# Designing a nanobody against a Weissella DUF956 protein

The target is a DUF956 family protein from Weissella.

Target sequence: MSEVKQQQYEYSAPANAVMSPVNIRPGRLFYGDKALEFRSTSGGYILIPWRNVDYISFEIIWGFYYRGFVVKTTEGQQFEFIGGHGRHASTIMRKYLKAKQLRRRKSAFERMKIRWQAKKTS

Starting nanobody, numbered sequentially along the chain: QVQLVESGGGLVQAGGSLRLSCAASGITVSSYSMAWYRQDPGKQRALVARIDTRITLIYDDSVKGRFTISRDNAKNTVHLQMNSLKPEDTAVYYCNAHDSRTKQDYWGQGTQVTVSS

All structures and outcomes here are computed predictions, and none has been checked by experiment.

## CDR2 and the target surface around Asn52 and Glu75

Q: The binder's Arg50, in CDR2, only grazes the target's Gln77. Does Arg50→Met send predicted binding up, down or leave it flat?

A: Down. Methionine grazes Gln77 too, and hydrogen bonds appear from binder Asp52 to target Asn52 and from binder Arg54 to target Thr74. These contacts don't explain the loss, and the starting design stays.

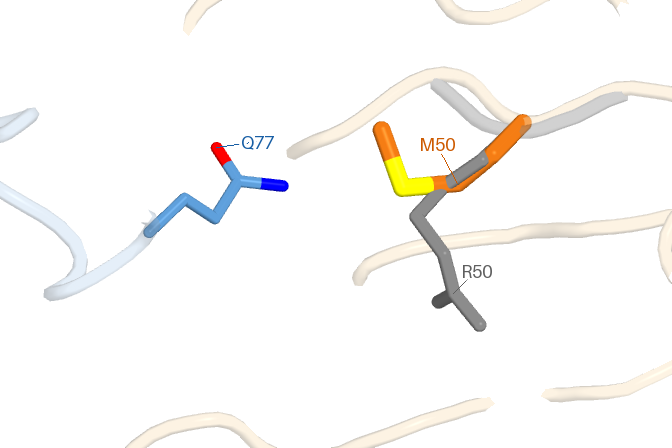
Arg50→Met beside target Gln77, with the old side chain in gray, the new one in orange and target residues in blue. Dashes in these pictures mark polar contacts in a single prediction; the text follows the consensus of the predictions, so the two can differ.

Q: Binder Thr56 packs against the target's Ile48 and Phe79 and hydrogen-bonds to its Asn52. Might Thr56→Trp make a weaker binder?

A: Yes, much weaker in the prediction, and the nanobody can no longer be placed reliably. Tryptophan is probably too bulky for a spot that suits a small side chain with a hydroxyl.

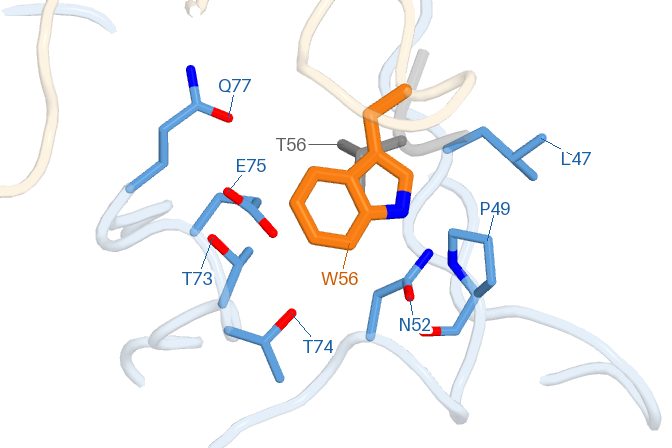
Thr56→Trp, with target residues including Leu47, Pro49, Asn52 and Gln77.

Q: Binder Thr53 rests against the target's Glu75, hydrogen-bonding through both backbone and side chain. Would Thr53→Tyr improve on the best design so far?

A: No, it is a predicted setback, with no trustworthy binding arrangement. Tyrosine keeps a hydroxyl but carries it much farther out, perhaps too far to serve Glu75.

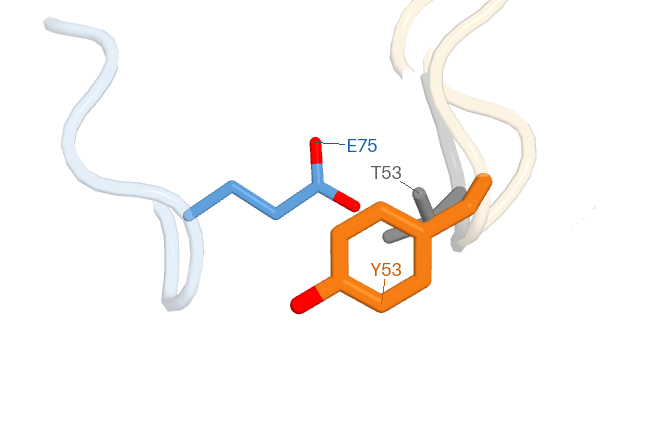
Thr53→Tyr next to target Glu75.

## The pairing with the target's Tyr45–Leu47 strand

Q: Binder Leu57 pairs backbone to backbone with the target's Leu47 and also packs against it. Is Leu57→Val likely to gain or lose affinity?

A: It is predicted to lose a great deal, and the modelled complex becomes uncertain. Valine generally favors strands, but it may be too short to reproduce leucine's packing.

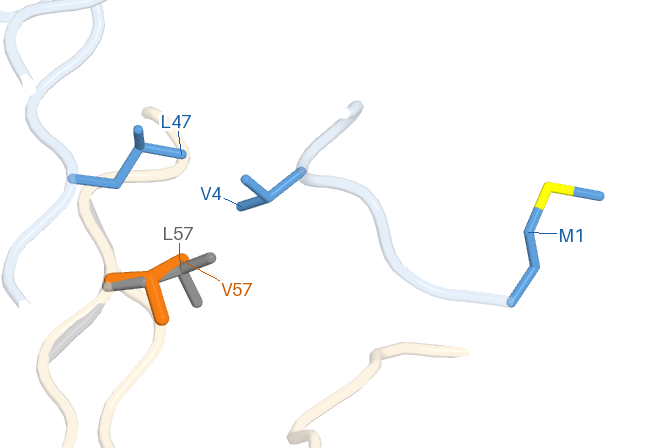
Leu57→Val with target Met1, Val4 and Leu47.

Q: Binder Tyr59 continues that backbone pairing with the target's Tyr45, which it also lies against. Would you call Tyr59→Met stronger or weaker?

A: Far weaker, as modelled, with no dependable position on the target. A flexible methionine probably cannot replace the broad, flat surface of an aromatic ring.

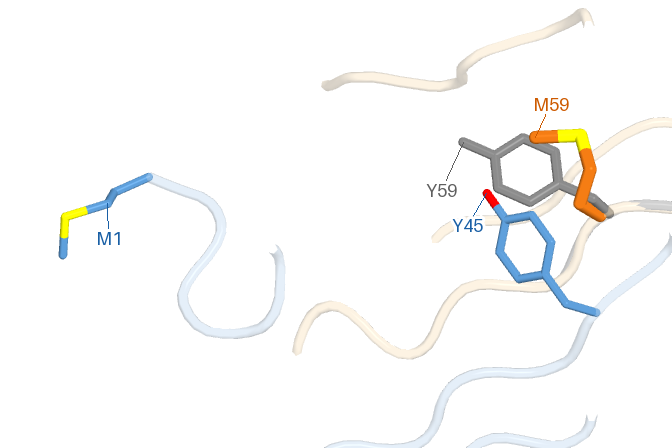
Tyr59→Met with target Met1 and Tyr45.

## The CDR2 tip and its neighbors

Q: Binder Thr56 still touches target Ile48, Phe79 and Asn52. What affinity change is expected for Thr56→Met?

A: A large predicted decrease, again without a reliable complex. Methionine is slimmer than tryptophan, yet both outsize threonine and lack its hydroxyl. The position seems to need compactness, the bond to Asn52, or both.

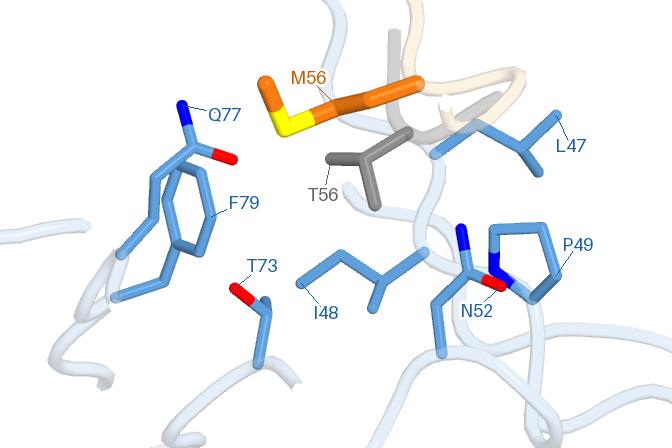
Thr56→Met among target residues including Ile48, Asn52 and Phe79.

Q: Binder Arg54 leans on the target's Asn52, in a short helix. Up, down or flat for Arg54→Leu?

A: Predicted binding goes down, and the nanobody's placement is unclear. Leucine offers nonpolar packing but no side-chain hydrogen bonds, probably a poor trade on this polar patch.

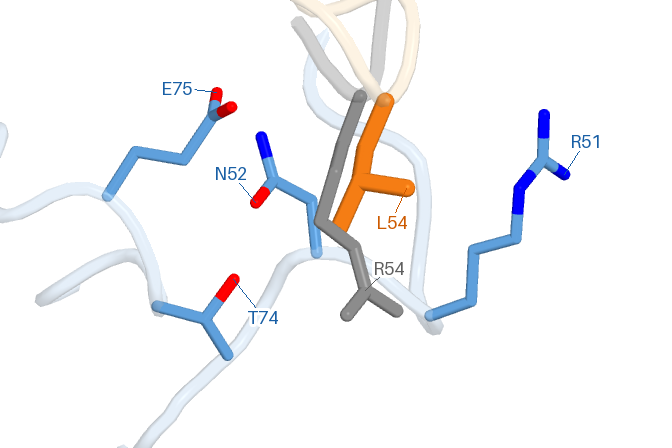
Arg54→Leu near target Arg51, Asn52, Thr74 and Glu75.

Q: Would Arg54→Glu, which reverses the charge of the same binder residue against target Asn52, weaken binding?

A: Yes, the predicted weakening is large, and no convincing complex emerges. Removing the positive charge hurts and reversing it hurts more, which suggests that the target's nearby Glu75 favors a cation here.

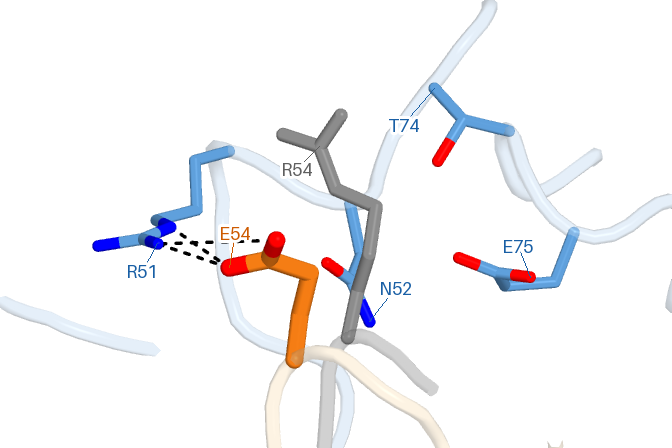
Arg54→Glu near target Arg51, Asn52, Thr74 and Glu75.

Q: Binder Ile55 makes only glancing contact with the target's Leu47 and Pro49. Would Ile55→Gln be an improvement?

A: Yes, a predicted improvement, and it is carried forward. Glutamine hydrogen-bonds to the backbone of target Ser2 and Glu3 and packs against Glu3. A polar amide plausibly suits this edge better than a little-used hydrophobic group. Binder Asp52 and Arg54 also gain bonds to target Asn52 and Thr74, respectively, though those appeared with Arg50→Met too and so do not guarantee a gain.

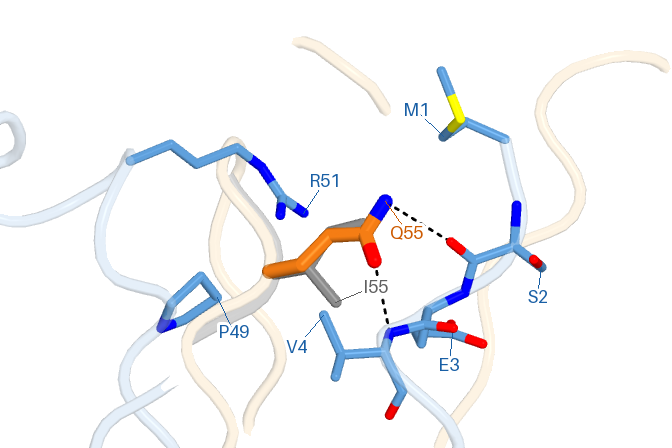
Ile55→Gln with the target's Met1 to Val4, Pro49 and Arg51.

## The CDR2 strands and the target's Leu47, Gln77 and Phe79

Q: In the design that now carries Gln55, binder Arg50 still just brushes target Gln77. Should Arg50→Thr gain or lose affinity?

A: The prediction is a heavy loss. Threonine makes no lasting contact with the target, although binder Ile58 now packs against target Ile46. Both replacements for Arg50 cost more than its contacts would suggest, so it may support the shape of CDR2 or supply a useful charge.

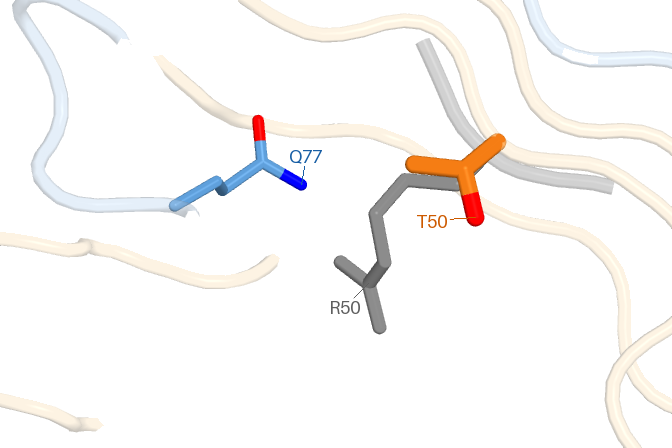
Arg50→Thr beside target Gln77.

Q: Binder Leu57 keeps its backbone pairing and packing with target Leu47. Is Leu57→Gln stronger or weaker?

A: Much weaker, by prediction, even though both the pairing and the packing survive. A polar amide is probably a poor partner for Leu47. Taken with valine, this suggests that the position needs both leucine's reach and its nonpolar character.

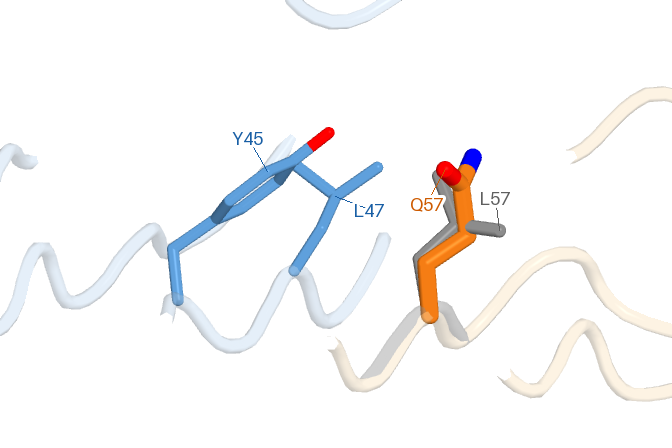
Leu57→Gln with target Tyr45 and Leu47.

Q: Binder Ile58 sits against the ring of the target's Phe79. What should we expect from Ile58→Arg?

A: A large decrease in predicted affinity. Arginine gives up Phe79 and only skims target Met19, Tyr45 and Ile46. Binder Asp52 picks up a hydrogen bond to target Gln77, but that apparently cannot offset putting a charge in a hydrophobic spot.

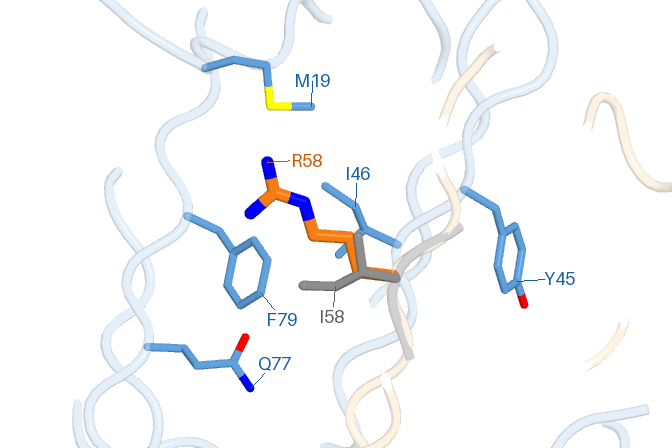
Ile58→Arg among target Met19, Tyr45, Ile46, Gln77 and Phe79.

## CDR3 and CDR2 around the Thr74–Gln77 turn

Q: In CDR3, binder Ser100 hardly reaches the target's Glu75. Does Ser100→Phe move binding up, down or not at all?

A: Up, in the prediction, so Phe100 joins Gln55 in the best design so far. The ring packs against target Gly76 and Gln77. Glycine has no side chain, which likely leaves an open surface that a flat ring can cover.

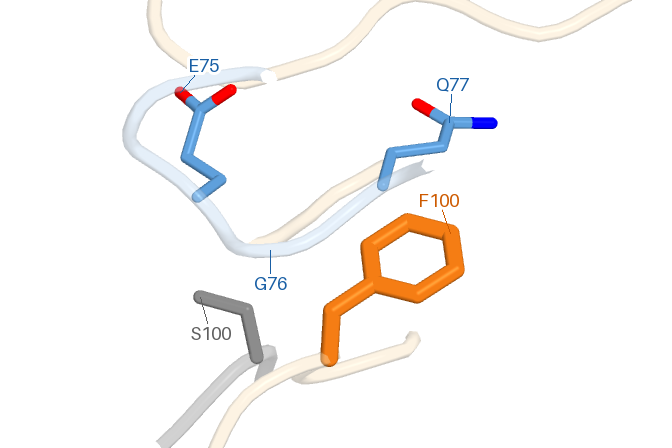
Ser100→Phe with target Glu75, Gly76 and Gln77.

Q: Binder Asp52 hydrogen-bonds to target Asn52 and presses against target Glu75, whose negative charge it shares. Might Asp52→Glu weaken binding?

A: Yes, it gives a weaker predicted binder. Glutamate remains close to Glu75 but loses the hydrogen bond and the packing. Binder Leu57 also stops packing against target Leu47, and binder Lys64 loses its bond to the backbone of target Ser42. The longer side chain seems to keep the repulsion while disturbing the fit.

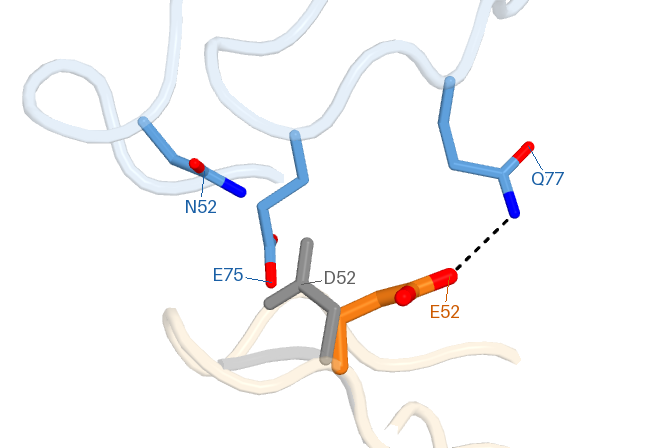
Asp52→Glu with target Asn52, Glu75 and Gln77.

Q: Binder Asp52 is therefore still bonded to target Asn52 and close to target Glu75. Would Asp52→Ser improve the design?

A: Yes, predicted binding improves, and the mutation is kept. Serine hydrogen-bonds to Glu75, while binder Arg54 gains bonds to target Asn52 and the backbone of target Arg51. Given glutamate's result, the likely benefit is that a small, neutral donor replaces a repelling charge.

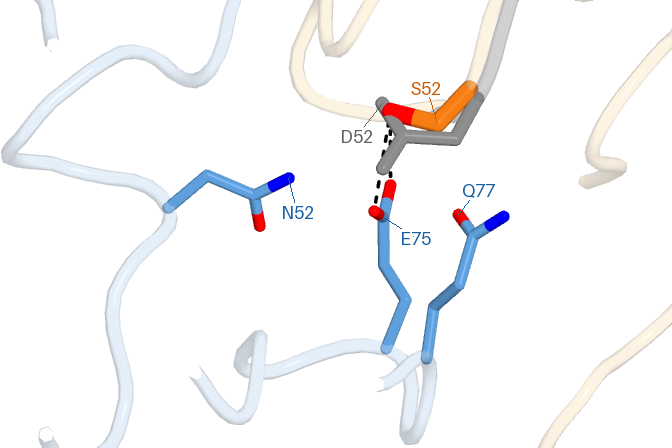
Asp52→Ser with target Asn52, Glu75 and Gln77.

Q: Binder Arg101, in CDR3, hydrogen-bonds to the backbone of target Thr74. Is Arg101→Asn likely to gain or lose affinity?

A: Likely neither, as predicted affinity roughly holds. Asparagine only brushes target Thr74, Glu75 and Gly76, and binder Arg54 loses its bond to target Asn52. Those bonds appear to be dispensable, but with nothing gained, Arg101 stays.

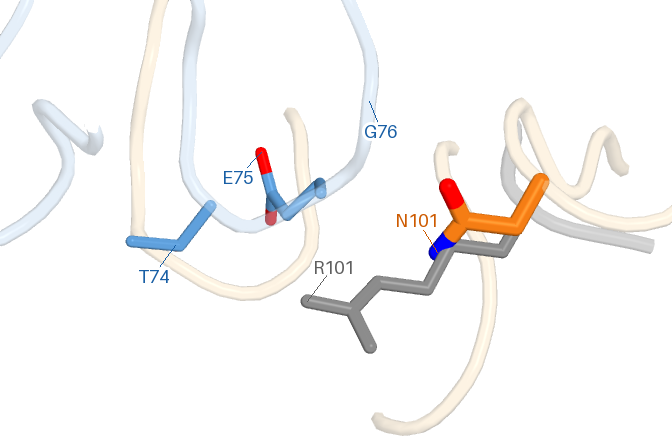
Arg101→Asn with target Thr74, Glu75 and Gly76.

## The whole interface

The best design overall combines Asp52→Ser, Ile55→Gln and Ser100→Phe. It is predicted to bind far better than the starting nanobody, with a confidently modelled interface.

Final sequence: QVQLVESGGGLVQAGGSLRLSCAASGITVSSYSMAWYRQDPGKQRALVARISTRQTLIYDDSVKGRFTISRDNAKNTVHLQMNSLKPEDTAVYYCNAHDFRTKQDYWGQGTQVTVSS

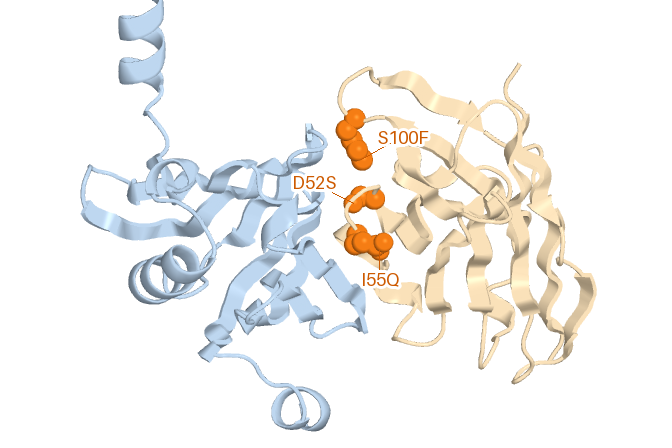
The final complex, with the target in pale blue, the binder in pale orange and the mutated side chains as orange spheres.

The predictions favor a CDR2 that pairs with the target's Tyr45–Leu47 strand, using the binder's nonpolar Leu57 and aromatic Tyr59, with hydrophobic Ile58 and compact, polar Thr56 against target Phe79. In the binder's framework, Asp60 and Asp61 form salt bridges with target Arg25, though neither was mutated.

Around target Glu75, they favor small hydroxyl side chains at binder positions 52 and 53, arginine at 54, and an aromatic ring at 100 to cover target Gly76 and Gln77. Glutamine is preferred to isoleucine at binder position 55, although its contacts with the target's N-terminus are not evident in the final model. Arg50 is worth keeping despite its faint contact, while position 101 tolerates asparagine.

The changes to avoid in the binder, on these predictions, are negative charge at 52 or 54, larger side chains at 53 or 56, a shorter or polar one at 57, a charge at 58, and loss of the ring at 59.